# Minibinder design against the molybdopterin synthase sulfur carrier subunit

Target sequence: IVFLLQVCVLYFAKSVELTGVKEEKTVAVPTPISSHDLWKLLVQRHPRLCTLQDGVVLAVRQEYVPIGDQVLTLGDGDEVAVVPPLSGG

Starting binder sequence: DSEESSETDEKQARFLLRMLKRLQKQIKRYAKNGEDPEKVRILKRFYRQLKRIYRDVKRRLRNQ

The two are predicted to dock like this:
Amino acid sequence: IVFLLQVCVLYFAKSVELTGVKEEKTVAVPTPISSHDLWKLLVQRHPRLCTLQDGVVLAVRQEYVPIGDQVLTLGDGDEVAVVPPLSGG
Amino acid sequence: DSEESSETDEKQARFLLRMLKRLQKQIKRYAKNGEDPEKVRILKRFYRQLKRIYRDVKRRLRNQ
Repeated sequence: IVFLLQVCVLYFAKSVELTGVKEEKTVAVPTPISSHDLWKLLVQRHPRLCTLQDGVVLAVRQEYVPIGDQVLTLGDGDEVAVVPPLSGG
Repeated sequence: DSEESSETDEKQARFLLRMLKRLQKQIKRYAKNGEDPEKVRILKRFYRQLKRIYRDVKRRLRNQ
């Protein structure tokens, strides 16, 4: 069973440059959703995010979430953060 | 414009600080209980990344 929920997406560092925004308060996301599919949804929304592919990390409700097959159950108003990889590092 | 940017940066700083605190507790818990050194290493790298971003956001707030 899949539900559409609205989450708040926070962008940090280079992801702000790639999206043009620091925050999107009402992003519709199906749940349950894998962290990989959540990332794909964000890339569909902001195509330039694809340049971060390796090393980007999501945080859900302020918890580290590796991008992969981990399935997330999101709630309305949950915060999803996009944290790009260390540059030059 | 600059007031909106300042409020958003302040929100980002608060989010990052809270996340750093939670991550530090998580790292300590895994190190104390865990036999999962790869996860601890990944979390420490992420902590370092977040701390760098946090420092940059705080610098922006200070330089307004």

All structures and binding effects here were computed, and none should be taken as an experimental measurement.

## K11Q, Q26R and L50E

The K11Q/Q26R/L50E mutant was predicted to bind less strongly than the starting design, which remained the template (the best design so far). Binder K11 had formed a salt bridge with target E23, L50 had rested against target V83, and Q26 had no stable partner. The mutant could not be placed reliably, though a charge beside the nonpolar valine was a plausible liability.

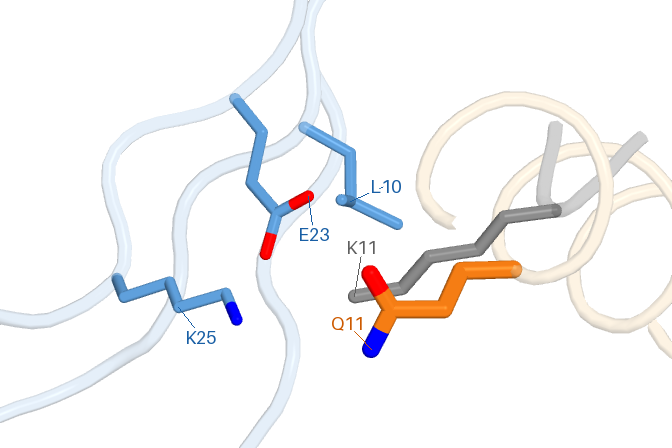
K11Q near target L10, E23 and K25, with the old side chain gray, the new one orange and target residues blue. Dashes in these pictures mark polar contacts in a single prediction; some don't hold up in repeat predictions, and the text doesn't count them.

## K11F, R18Y and R48K

The predicted verdict on K11F/R18Y/R48K was detrimental. On helix 1, F11 still touched target L10 and E23 but could not form a salt bridge, while Y18 kept the contact with target Q62. Position 48 had no steady partner either way, and binder I53 lost target A13. The aromatic rings found no new partners.

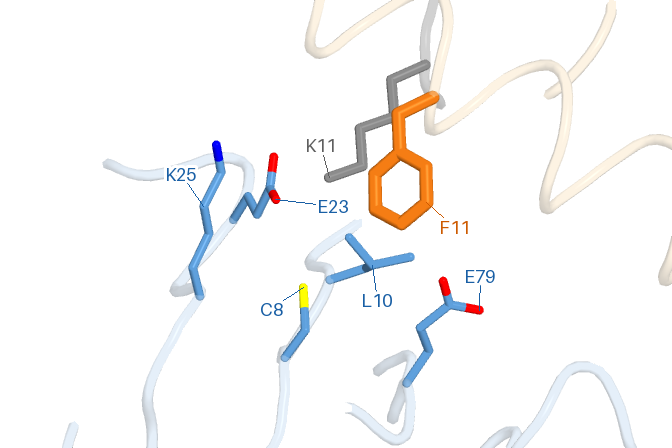
K11F beside target L10, E23 and E79.

## I42F

After I42F, the binder was predicted to hold the target more tightly, and this mutant became the template. On helix 2, isoleucine had only grazed target Y64, whereas phenylalanine settled against it, probably helped by its longer reach and flat ring. Binder T8 also gained contact with target E23, including a hydrogen bond.

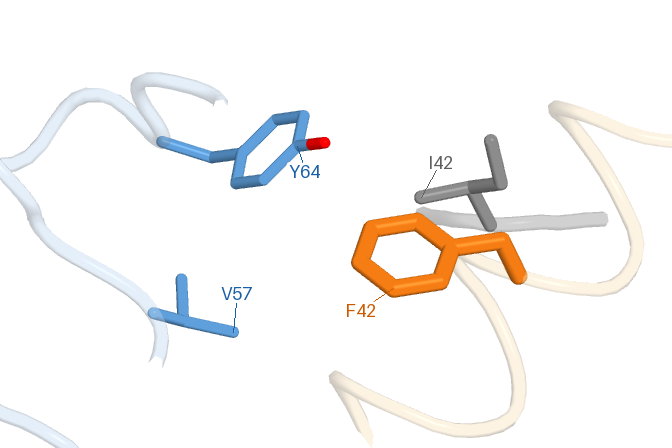
I42F with target V57 and Y64.

## F15D, Q49E and L50F

The F15D/Q49E/L50F mutant was expected to bind far less strongly, and had no dependable binding position. Binder F15 had lain among target L10, F12, A59, Q62, E79 and A81, where aspartate would remove nonpolar surface and bring like charge near E79. Binder Q49 had hydrogen-bonded to the target P84 backbone and L50 had touched target V83, so blame could not be assigned singly.

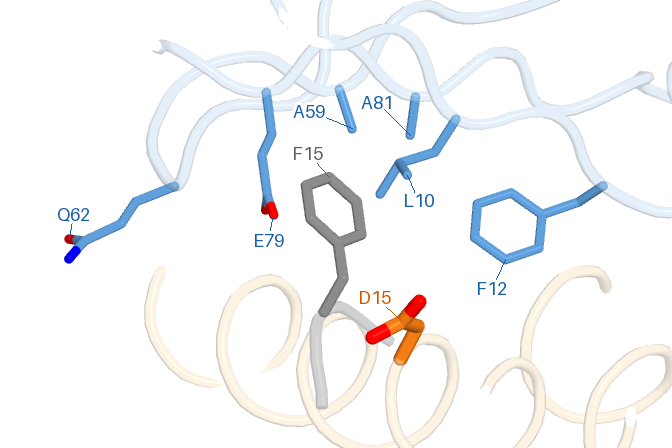
F15D among target L10, F12, A59, Q62, E79 and A81.

## Q12F, F42E and Q49E

Modelling judged Q12F/F42E/Q49E severely detrimental and left the binder's placement uncertain. Binder Q12 had hydrogen-bonded to the backbone of target Y11 and K22, which a phenylalanine side chain cannot do. The two glutamates put charges where the binder had met target Y64, P85 and L86, a likely poor match for those ring and aliphatic surfaces.

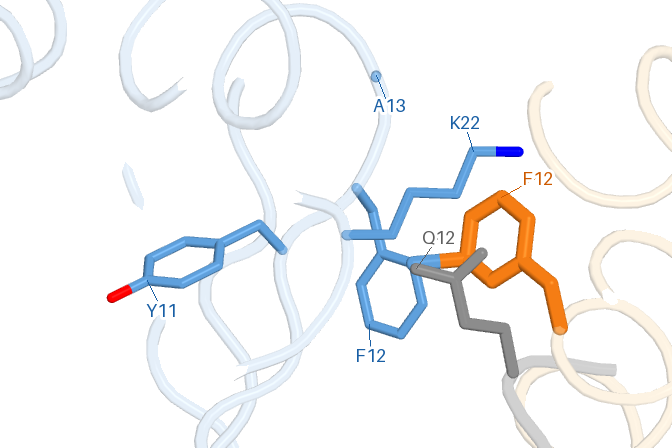
Q12F near target Y11, F12, A13 and K22.

## T8Y

After T8Y, the modelled hold was looser than the template's. Tyrosine still touched target E23 but lost threonine's hydrogen bond to it and the contact with target K22. Binder Q12 also lost its bond to the K22 backbone, suggesting that this spot suited a small polar side chain.

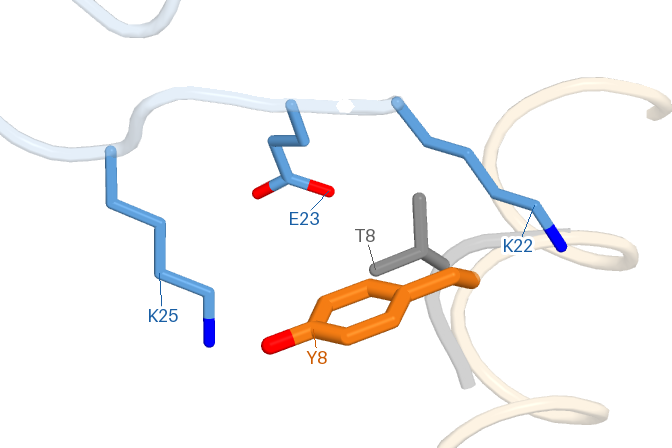
T8Y beside target K22, E23 and K25.

## Q12M and M19K

The Q12M/M19K mutant was expected to bind less strongly. Binder M12 touched target F12 and K22 without glutamine's backbone hydrogen bonds. K19 bonded to the target R61 backbone but gave up methionine's contacts with target A59, Q62 and Y64, and binder F15 lost A59 and Q62. New salt bridges from binder K11 and R18 to target E79 apparently did not compensate.

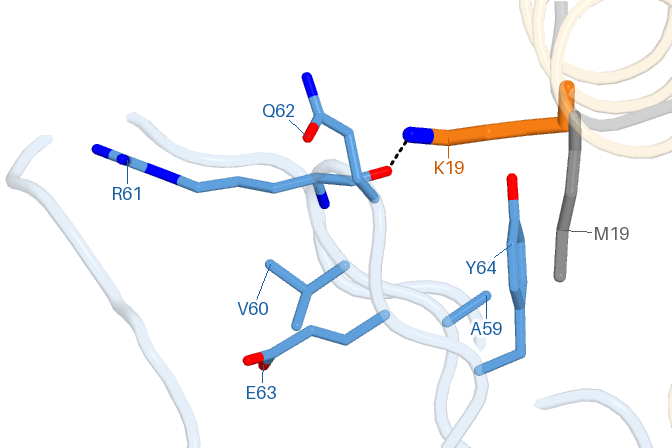
M19K near target A59, R61, Q62 and Y64.

## R60E

R60E was computed to be inconsequential, and the template stayed. Arginine had sat near the like charge of target K22, while glutamate formed a salt bridge with it. The contacts did not explain why this brought no benefit.

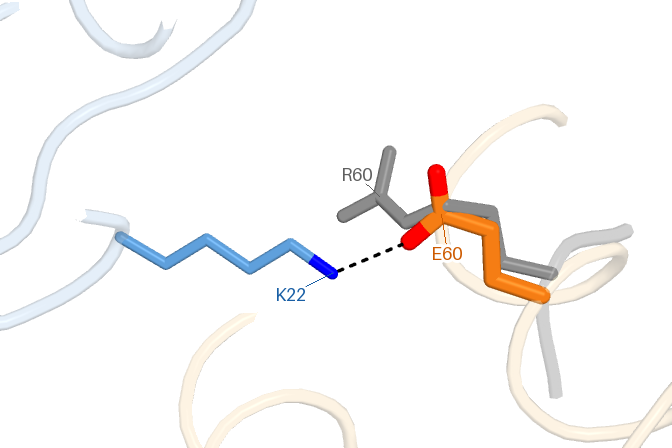
R60E and target K22.

## K11E, R18K and R60K

After K11E/R18K/R60K, the binder was predicted to hold on more loosely. E11 replaced the salt bridge to target E23 with a likely repulsion, and binder T8 lost E23 as well. K18 only brushed target Q62, and K60 had no regular partner.

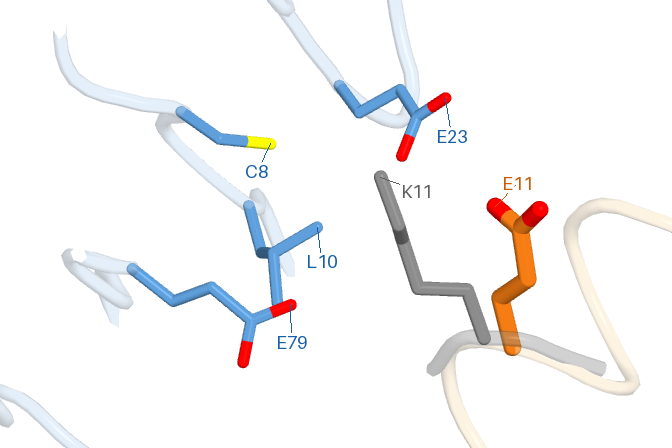
K11E near target L10, E23 and E79.

## F15N, M19Q and R22P

The F15N/M19Q/R22P mutant was predicted to bind much less strongly, with no reliable pose. Polar amides replaced two nonpolar side chains that had shared target A59 and Q62. Proline removed the salt bridge from binder R22 to target E63 and may also have distorted helix 1.

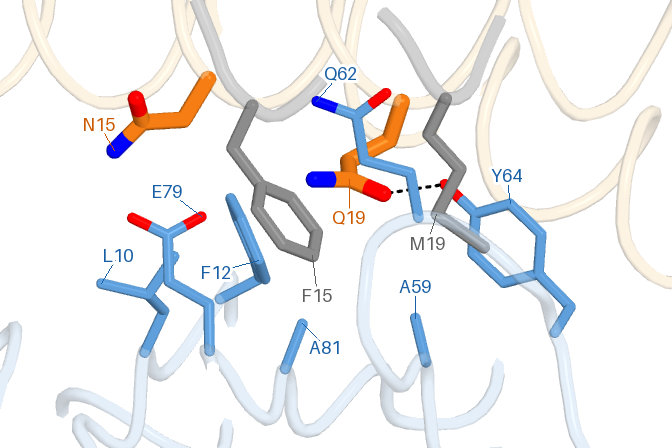
F15N and M19Q over target L10, F12, A59, Q62 and Y64.

## K11T and R18E

The predicted effect of K11T/R18E was negligible, and neither mutation was kept. T11 hardly reached target L10 and E23, while E18 still lay against target Q62. The salt bridge from binder K11 therefore seemed dispensable, at least in this pairing, and its loss alone could not readily explain the earlier setbacks.

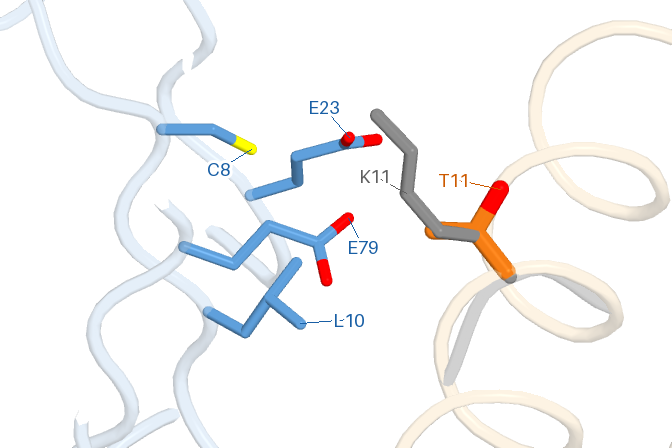
T11 in place of K11, near target L10, E23 and E79.

## R18K, M19F and Q49N

After R18K/M19F/Q49N, the computed hold was tighter, and all three mutations entered the template. F19 added target E63 to methionine's partners A59, Q62 and Y64, plausibly filling the site better. K18 kept target Q62, while N49 lost target P85 but hydrogen-bonded to the backbone of both P84 and L86. Binder R22 and Q26 gained bonds to the backbone of target R61 and Y64, respectively. No single mutation could be credited.

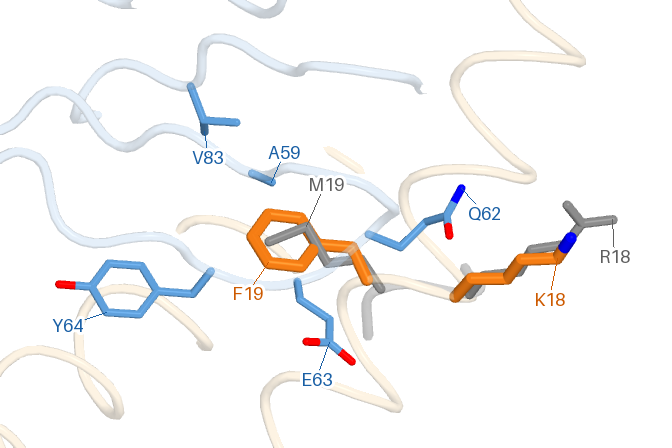
M19F and R18K beside target A59, Q62, E63 and Y64.

## L16F and R22A

The L16F/R22A mutant was expected to bind far less strongly. Binder F16 touched target F12 just as leucine had. A22 still touched target E63 but lost Q62 and the hydrogen bond to the R61 backbone. Arginine's reach probably mattered, although crowding by F16 could not be excluded, since binder I53 also lost target F12.

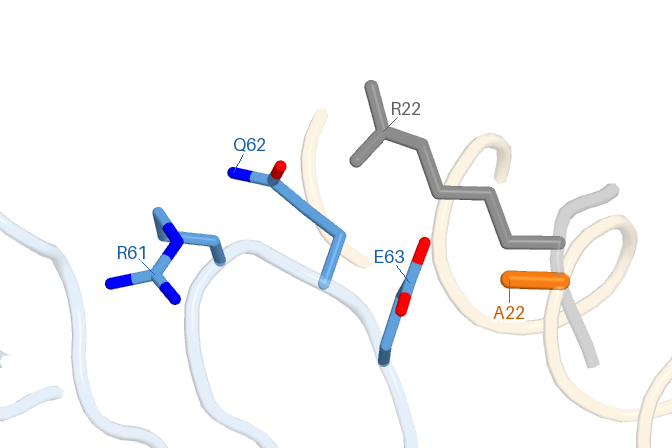
R22A near target R61, Q62 and E63.

## Q26R and L43F

Modelling found Q26R/L43F beneficial, making it the new template. R26 exchanged glutamine's contacts with target Y64 for a salt bridge to target E63, while F43 met Y64 as leucine had, now with an aromatic ring. Either could have helped. Q26R had also been in the first mutant, whose other mutations may have masked any benefit.

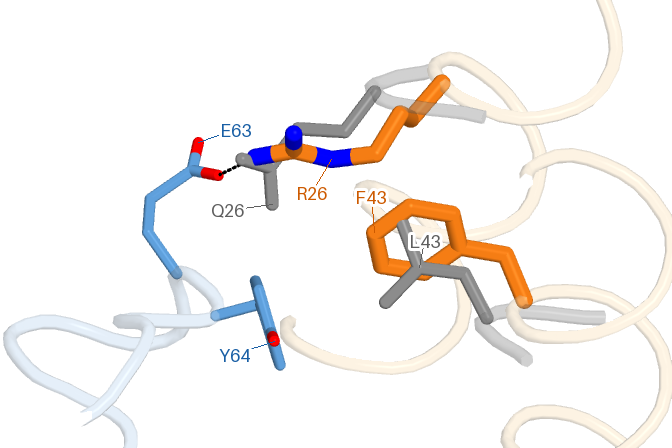
Q26R and L43F with target E63 and Y64.

## F42I, N49L and R60Q

After F42I/N49L/R60Q, the predicted hold was looser than the template's. I42 no longer reached target Y64, undoing an earlier gain. L49 touched target L86 as asparagine had. Q60 hydrogen-bonded to target K22, but binder S5 and Q12 lost their bonds to that residue.

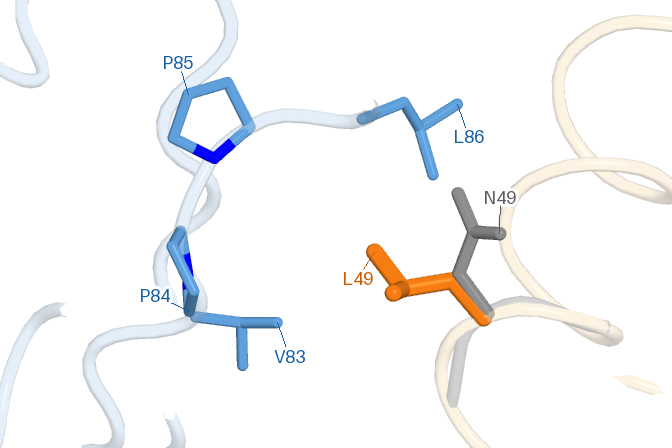
N49L near target V83, P84, P85 and L86.

## F19E and L50M

The F19E/L50M mutant was computed to bind far less strongly, and its position on the target was unresolved. Glutamate removed the ring that had covered target A59, Q62, E63 and Y64, and would bring a second negative charge near E63. This seemed more disruptive than methionine beside target V83, but the two were not tested separately.

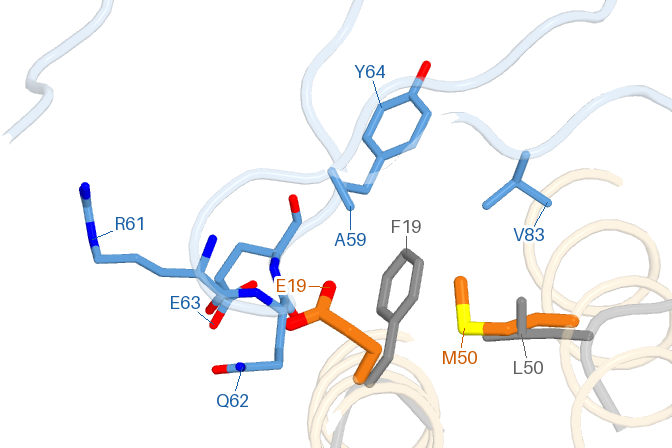
F19E and L50M laid onto the template's pose, near target A59, E63, Y64 and V83.

## F42L and N49P

The computed verdict on F42L/N49P was detrimental. L42 still touched target Y64 and P49 still touched target L86, but binder F46 traded target V83 for Y64. The smaller side chain at 42 may have covered the tyrosine less well, or proline may have strained helix 2.

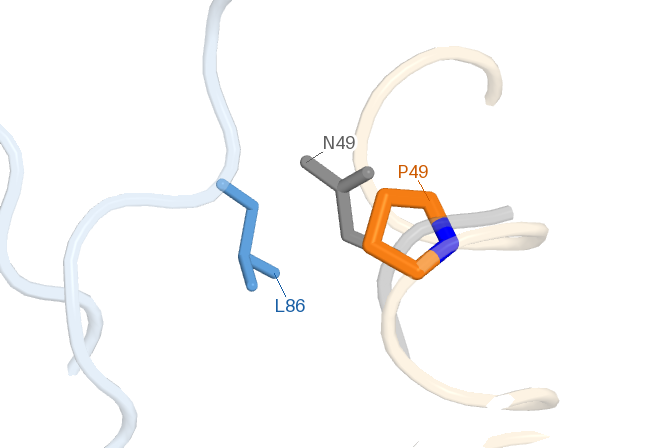
N49P beside target L86.

## S2R, A31E and F46L

After S2R/A31E/F46L, the binder was predicted to hold on more tightly, and all three mutations were kept. Positions 2 and 31 had no steady target partner before or after. L46 retained target V57 but lost phenylalanine's contact with V83, so the contacts did not explain the gain.

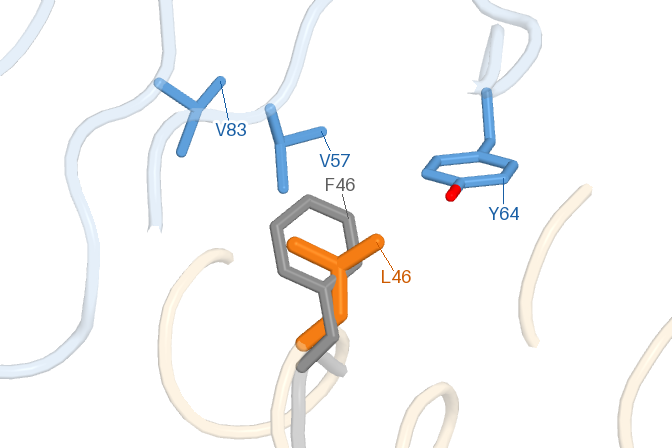
F46L near target V57, Y64 and V83.

## The final design and the target's preferences

That last mutant was the best overall and was predicted to bind far better than the start. It carried S2R, R18K, M19F, Q26R, A31E, I42F, L43F, F46L and Q49N.

Final binder sequence: DREESSETDEKQARFLLKFLKRLQKRIKRYEKNGEDPEKVRFFKRLYRNLKRIYRDVKRRLRNQ

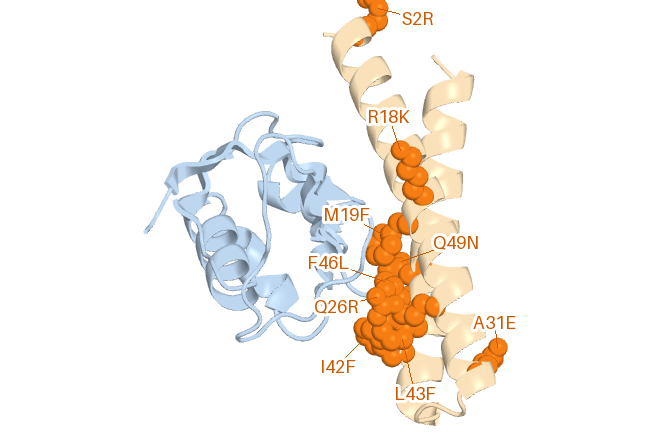
The final complex, with the target pale blue, the binder pale orange and side chains that differ from the start as orange spheres.

The predictions favored a nonpolar centre, with binder F15 and F19 spanning the target surface from L10 and F12 to A59 and Y64. On helix 2, they favored phenylalanine at 42 against target Y64, the best-isolated gain, accompanied by F43. Leucines at 46 and 50 met target V57 and V83.

Around that centre, the favored side chains were polar: a small hydroxyl at binder 8 for target E23, amides at 12 and 49 for the target backbone, and arginines at 22 and 26 for target E63. Binder positions 11, 18 and 60 tolerated some substitutions, and an extra salt bridge did not guarantee a gain.

The predictions argued against tyrosine at binder 8, polar or charged residues at 15 and 19, glutamate at 42, 49 or 50, loss of arginine at 22, and proline within the helices. Most of these warnings came from combined mutations, so each was less certain on its own.